Designing a nanobody against a CYTH domain-containing protein

The target, a CYTH domain-containing protein from Coccinellidae: MRNVEIKALIRNPHEVNRKLNELGLGPPTLINQHDEFYNIPHGRLKLRSFEDNSGELIYYERSDSEGPKLSSFNKASLCAESREDMSKVLKRALGLYGEVKKSRHLYILGQTRIHIDFVEGLGNYLELEVVLEQDQSVEEGEKVANSVISQLNIDRNDFVATAYVDLLAKKSKFVE

The starting nanobody, numbered sequentially along the chain: EVQLVESGGGLVQAGGSLRLSCVASGITLSHNVLAWYRQPPGNERDWVATIYGGSTQYADSVKGRFTVSRDNAKNTLYLQMNSLEPEDTATYYCWDYDDNIWGQGTLVTVSS

This is the structural model for those sequences.
Amino acid sequence: MRNVEIKALIRNPHEVNRKLNELGLGPPTLINQHDEFYNIPHGRLKLRSFEDNSGELIYYERSDSEGPKLSSFNKASLCAESREDMSKVLKRALGLYGEVKKSRHLYILGQTRIHIDFVEGLGNYLELEVVLEQDQSVEEGEKVANSVISQLNIDRNDFVATAYVDLLAKKSKFVE
Amino acid sequence: EVQLVESGGGLVQAGGSLRLSCVASGITLSHNVLAWYRQPPGNERDWVATIYGGSTQYADSVKGRFTVSRDNAKNTLYLQMNSLEPEDTATYYCWDYDDNIWGQGTLVTVSS
């Protein structure tokens, strides 16, 4: 899957919600996520917990390459008991790098996934994913993303390149 | 090996109904964001419906007529299409957003 992705701080959640209503989008899909990230020498390793206490163990690599991103990830599904035990094993073996708890509201606008996130310890964020069609260029996808940004009245100065877990890690370092 | 396979398409008269199925193999759909898209003849692929957990959303053109659902025990995504119109004629695709996998498509033709 090739995506154009934008993440931004939301300074005025009420205005963004008003703009979303003007787009005529239905009620959002509610996605609560709890991710534990562990210390590993390369890539990212996270354990995602779901509302029924089941989980997924996910390994993926952080790509620095320009152009379309290839997903290099592996997942293992875990029932609730296995997820809890896996969390204990990985925390002891590797240590916890960080933890992200978020309430995500998903809206679909054509090929664009619009995420309105409340991230515990950070605040409100927008995450857009424009899923490129087979023959669609990255430039065309960027135009779609920028159009959605404009419709939601998001300031480009509020764009964020950093993953939530890293933002939380930086914040925790300063509080100490 | 890893694939999504749609079925249930065919020829139906306007006002009729069809139920599409999308069966996954090699992956588990249980927590994934799943969607139906359609491509009318000579046109681009359009979003139809999305499901995640118990939450669903629909394109305005299909609201009240189409219902998306899934059966995690059967690893299957469904689209119930009622009150079909000739404008619903298209190839219907299922998509797993989490794993970035498309099905091969199933053709629905609605005659007047």

All structures and binding outcomes here come from computation, and none has been measured.

1. What happens when the starting binder receives the replacements Q57N in CDR2 and Y97W in CDR3? Predicted binding is much weaker, so the starting design remains the template, the best design so far. In it, Q57 hydrogen bonds to the backbone of target P27, and Y97 rests against target R113. The variant has no reliable pose, leaving us no new contacts to inspect. Tryptophan may be too bulky, but this pair alone cannot tell us.

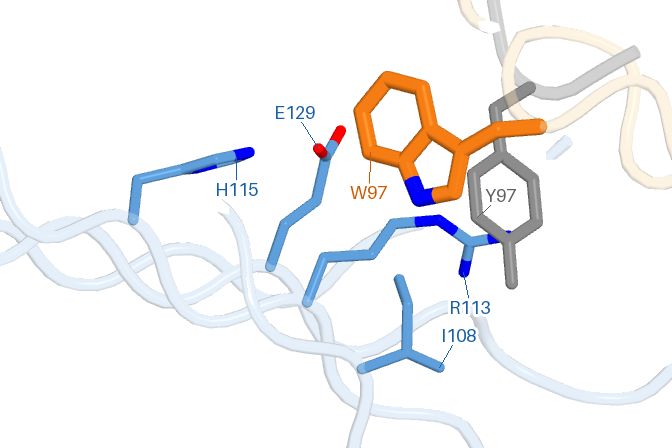
Y97W near target I108, R113, H115 and E129, with the old side chain gray, the new one orange and target residues blue. Each close-up shows one of several predicted models, with close polar atoms joined by dashes; only those that persist from model to model count as bonds in the text.

2. What if Q57N is paired with D98N in CDR3? Predicted binding is about the same, and the template stays. The shorter N57 keeps the hydrogen bond to target P27, packs against it, and also bonds to target T29 and the backbone of P28. Binder position 98 only grazes the target with either side chain. Since Q57N is tolerated here, Y97W is the likelier cause of the previous loss.

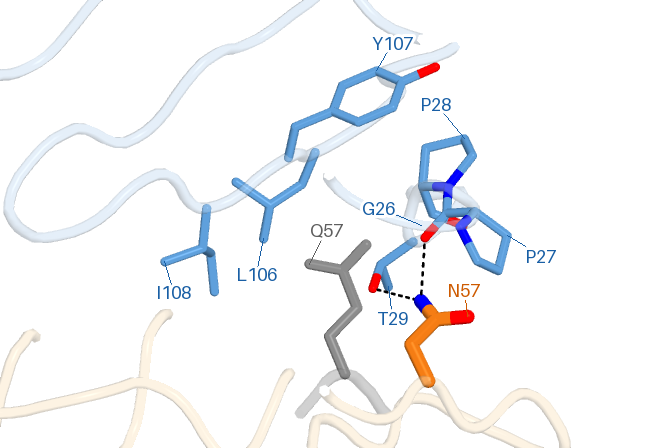
Q57N beside target P27, P28 and T29.

3. How does the binder fare with Y52E in CDR2 and D99I in CDR3? It comes out far behind in the prediction. In the template, the ring of Y52 lies on target T29 and I31, while D99 forms a salt bridge with target K75. No dependable pose emerges for the variant. Putting a charge on a largely nonpolar patch and removing one from an ion pair could each be costly.

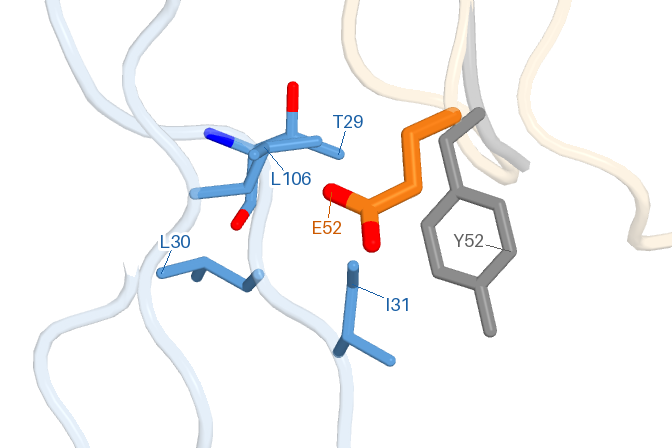
Y52E near target T29, L30 and I31, with the variant laid onto the template's pose.

4. What do S30K and N32Y do in CDR1? Predicted binding is stronger, and this variant becomes the template. S30 had no steady partner, whereas K30 makes a salt bridge with target D52. N32 only brushed target E56 and K75, whereas Y32 hydrogen bonds to both and packs against E56. The pose shifts too: binder Q57 bonds to target T29, binder D99 meets target F73, and the backbone of binder R45 bonds to target E133. Longer side chains reaching charged partners plausibly explain the gain, though we cannot divide the credit.

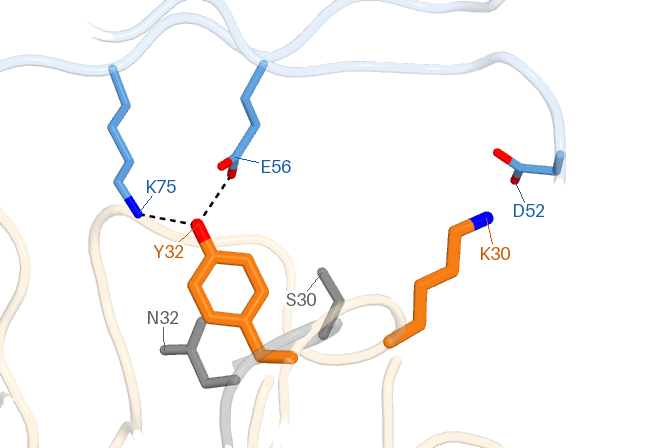
S30K and N32Y with target D52, E56 and K75.

5. Suppose we add H31N in CDR1, with G53R and Q57N in CDR2? The variant comes out ahead in the prediction, and all three replacements enter the template. Like the histidine, N31 packs on target F50 and hydrogen bonds to target S54. N57 keeps the bonds to target P27 and T29 but drops the one to P28. The clearest novelty is R53, which forms a salt bridge with target E51 where glycine had no steady contact. This acidic loop seems to welcome positive charge, although R53 is not tested alone.

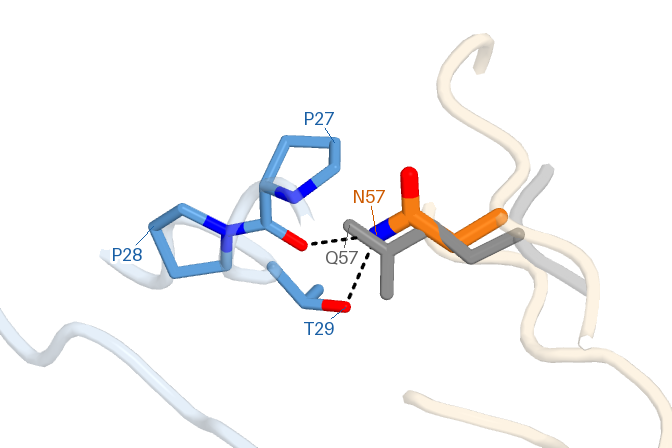
Q57N alongside target P27, P28 and T29.

6. Where do K30L in CDR1 and Y97D in CDR3 take us? To weaker predicted binding, so the template holds. L30 cannot keep the salt bridge to target D52. In the template, Y97 now packs against target I31, L106, R113 and H115 and hydrogen bonds to R104 and H115; D97 trades all that for a salt bridge with R113. Binder N31 and N57 lose their bonds to target S54 and P27, while binder Q39 gains one to target E133. The new polar contacts apparently fail to repay the losses.

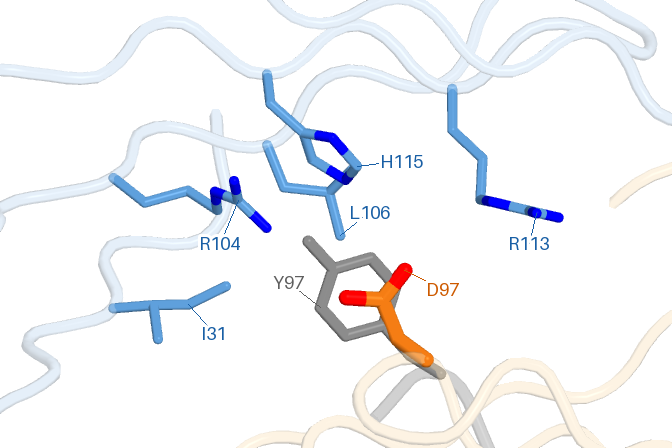
Y97D among target I31, R104, L106, R113 and H115.

7. What about I27P in CDR1, together with Y97L and D98H in CDR3? Predicted binding is far weaker. The variant cannot be placed with confidence, so we can reason only from the template, where I27 has no steady contact and D98 just skims target R48. Y97 has the most to lose, since leucine lacks both its ring and its hydroxyl, but proline could also distort CDR1.

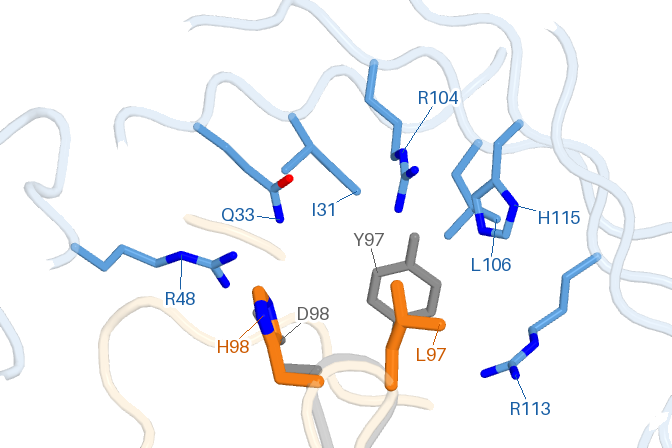
Y97L and D98H near target R48, R104, R113 and H115, with the variant overlaid on the template's pose.

8. How does CDR1 respond to T28V and Y32L? The variant falls well behind in the prediction. V28 packs against target S77, which threonine hardly reached. L32, however, has no polar group to bond with target E56 and K75, and it scarcely meets E56 at all. A purely nonpolar side chain seems a poor match for this charged pair.

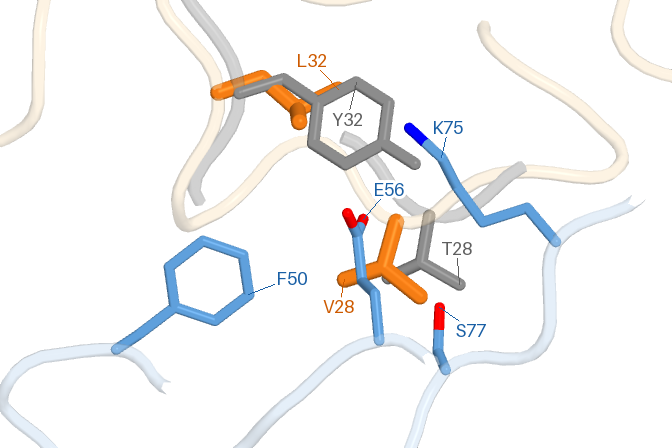
T28V and Y32L with target F50, E56, K75 and S77.

9. And if Y32L is combined with Y97H? Predicted binding is again much weaker, and no trustworthy pose is found. Both tyrosines offer the target a ring for packing and a hydroxyl for hydrogen bonding. Histidine is aromatic and polar, but shorter, and might not reach target R104 and H115. With Y32L already suspect, though, we learn little about histidine itself.

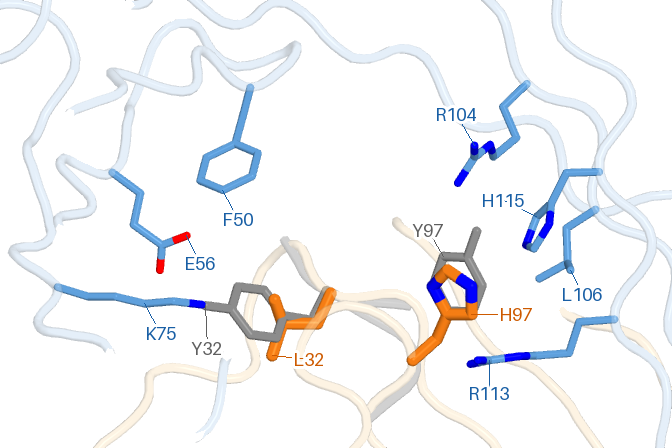
Y32L and Y97H near target E56, K75, R104 and H115, with the variant superimposed on the template's pose.

10. What follows from T28R in CDR1 and N100P in CDR3? The prediction puts this variant far behind. R28 finds no steady partner, while P100 packs on target M1 and V131, where asparagine had only glancing contacts. The pose shifts, bringing binder Y32, V33 and Y37 against target F50, L106 and I108, respectively. Meanwhile binder K30 loses target D52, and binder N31 loses target F50 and S54. The added packing may come at the price of CDR1's hold on the target.

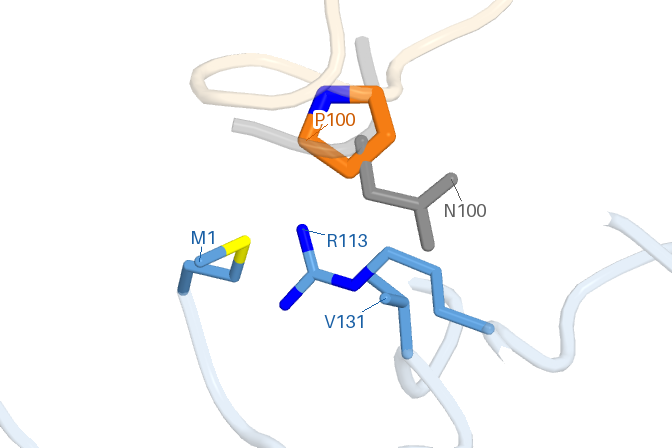
N100P with target M1, R113 and V131, with the template laid onto the new pose.

11. What is the effect of K30T with Y97L? Predicted binding drops sharply, and the variant has no convincing pose. Threonine cannot supply the charge that K30 presents to target D52, and leucine cannot make Y97's hydrogen bonds. These positions also changed in variant 6, whose smaller loss may owe something to the salt bridge from binder D97.

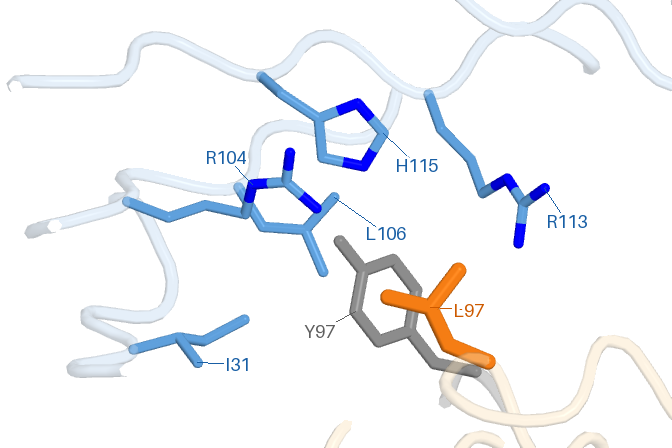
Y97L near target I31, R104, L106, R113 and H115, with the variant placed on the template's pose.

12. How do R53G and N57S in CDR2 work out with D99H in CDR3? Predicted binding is much weaker. G53 gives up the salt bridge to target E51, and S57 bonds to target T29 but no longer to P27. H99 packs against and hydrogen bonds to target K75, without aspartate's salt bridge or its contact with target F73. Binder Y32 gains target F50 but loses its bond to K75, and binder Y97 leaves target I31. The lost ion pairs are plausible causes.

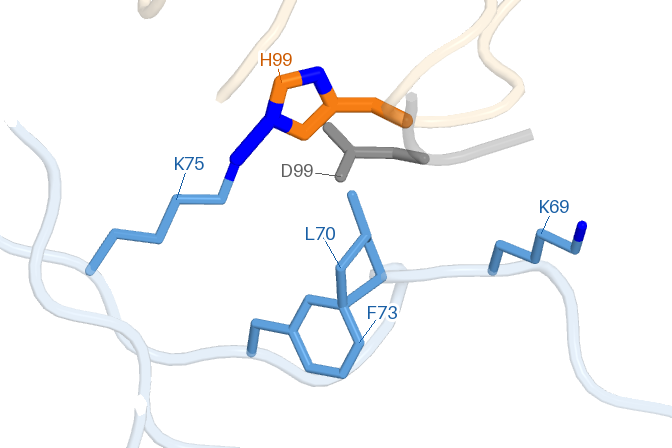
D99H beside target K69, L70, F73 and K75.

13. What happens with D98R and D99Y, neighbors in CDR3? The variant comes out a long way behind in the prediction. R98 forms a salt bridge with target E56 and a backbone hydrogen bond with target K75, but sits close to the like charge of target R48. Y99 packs on K75 with no salt bridge. Binder Y32 loses its packing on E56 and its bond to K75, though binder Y37 and Y97 gain contacts with target I108 and R113. The new residues may be disrupting a network that already fits.

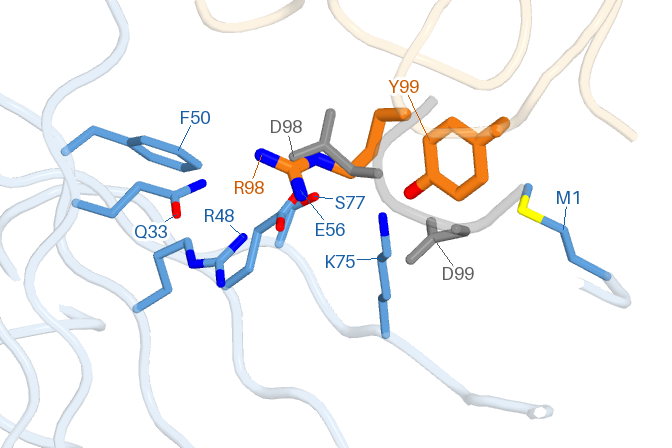
D98R and D99Y with target R48, F50, E56 and K75.

14. What does the prediction make of N57I, Y97I and D99V? Binding is predicted to be far weaker, with no reliable pose. In the template these side chains make polar contacts: N57 with target P27 and T29, Y97 with target R104 and H115, and D99 with target K75. Branched hydrocarbons can make none of those bonds, which probably accounts for the loss.

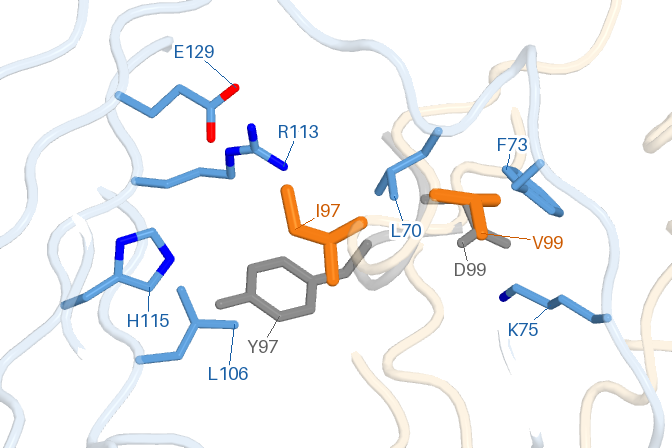
Y97I and D99V near target F73, K75, R113 and H115, with the variant laid onto the template's pose.

15. How about Y32W, R53K and D98E, one in each CDR? This variant also lands far behind in the prediction, and its pose is uncertain. Each replacement stays within its chemical family, yet tryptophan lacks the hydroxyl that Y32 offers target E56 and K75, and lysine may not meet target E51 as arginine does. E98 lengthens a side chain that hardly touched the target. Shape may matter as much as chemical class, but no single cause can be picked out.

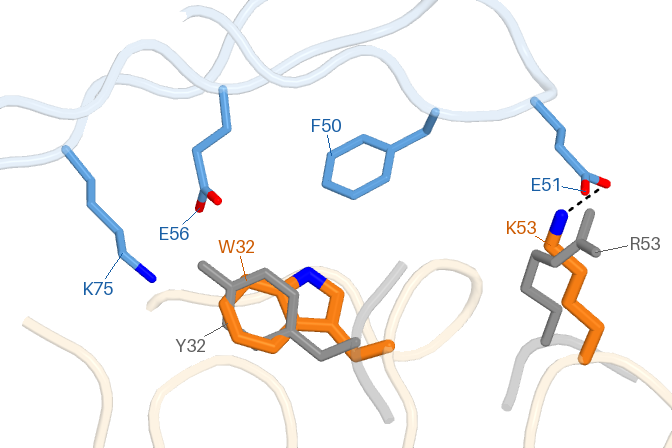
Y32W and R53K with target F50, E51, E56 and K75.

16. What comes of N31G in CDR1 with Y97W? Predicted binding weakens greatly, and again no pose is dependable. Glycine removes the side chain that meets target F50 and S54, and may loosen the loop. Tryptophan appeared at binder position 97 in variant 1 with a similar result, suggesting that an aromatic ring alone is not enough there.

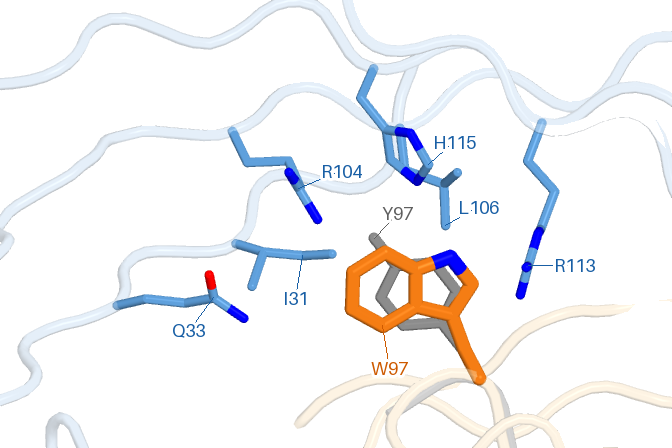
Y97W near target I31, R104, L106, R113 and H115, with the variant overlaid on the template's pose.

17. What do G54D in CDR2 and D98N in CDR3 bring? Predicted binding is stronger, and both are carried into the template. Binder position 54 has no steady target contact before or after, and position 98 merely goes from grazing target R48 to grazing target F50. These contacts do not explain the gain. D98N was also in variant 2, which made no headway, but the background differed, so neither replacement can claim the credit.

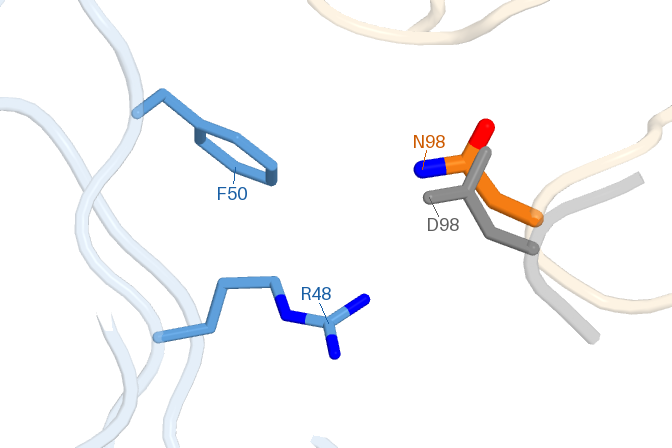
D98N beside target R48 and F50.

18. How does the binder do with Y32T and V33P in CDR1 and N100M in CDR3? It comes out far behind in the prediction and takes a different pose. T32 has no steady contact, where tyrosine held target E56 and K75. P33 lies on target L109 and G110, whereas valine lay on target I31. M100 packs against target S147, S150 and Q151, whereas asparagine skimmed target M1 and N3. These contacts seem to reflect a displaced binder more than a better local fit.

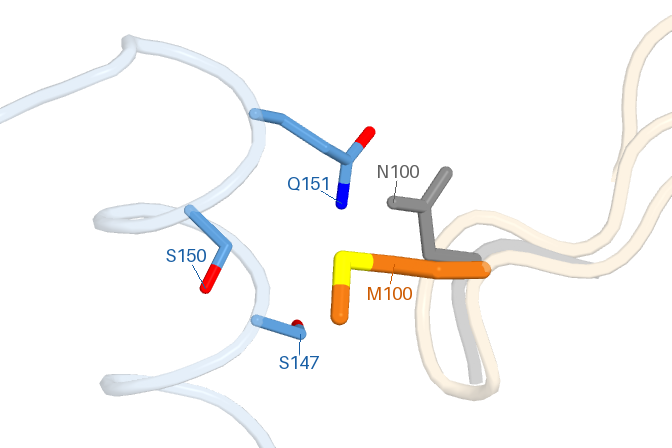
N100M with target S147, S150 and Q151, with the template laid onto the new pose.

The best design overall is variant 17, carrying S30K, H31N, N32Y, G53R, G54D, Q57N and D98N. Its predicted binding is much stronger than the starting design's, and its modelled interface is moderately confident.

Its sequence: EVQLVESGGGLVQAGGSLRLSCVASGITLKNYVLAWYRQPPGNERDWVATIYRDSTNYADSVKGRFTVSRDNAKNTLYLQMNSLEPEDTATYYCWDYNDNIWGQGTLVTVSS

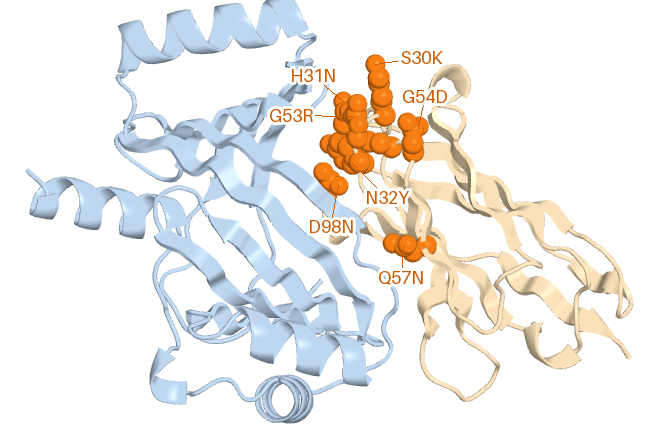
The final complex, with the target pale blue, the binder pale orange and side chains that differ from the start as orange spheres.

So what does this target want from a binder? The predictions favor positive side chains facing its acidic loop, with binder K30 at target D52 and binder R53 at target E51, and a negative one, binder D99, at target K75. They favor tyrosine at binder position 32, bonding to target E56 and K75, and at 97, packing on target I31, L106 and H115 while bonding to R104 and H115. Amides suit binder positions 31, beside target F50, D52 and S54, and 57, beside target P27 and T29. Binder V33, W47, Y52, W95 and W102 complete the modelled interface by packing on target I31, I108, T29 to I31, R113 and M1, respectively.

The predictions disfavor giving up those salt bridges, swapping either central tyrosine even for another aromatic, and placing positive charge near target R48. Every variant with a new proline also falls behind. Because replacements always came in groups, these preferences are inferences from recurring patterns, and none is established for a single residue alone.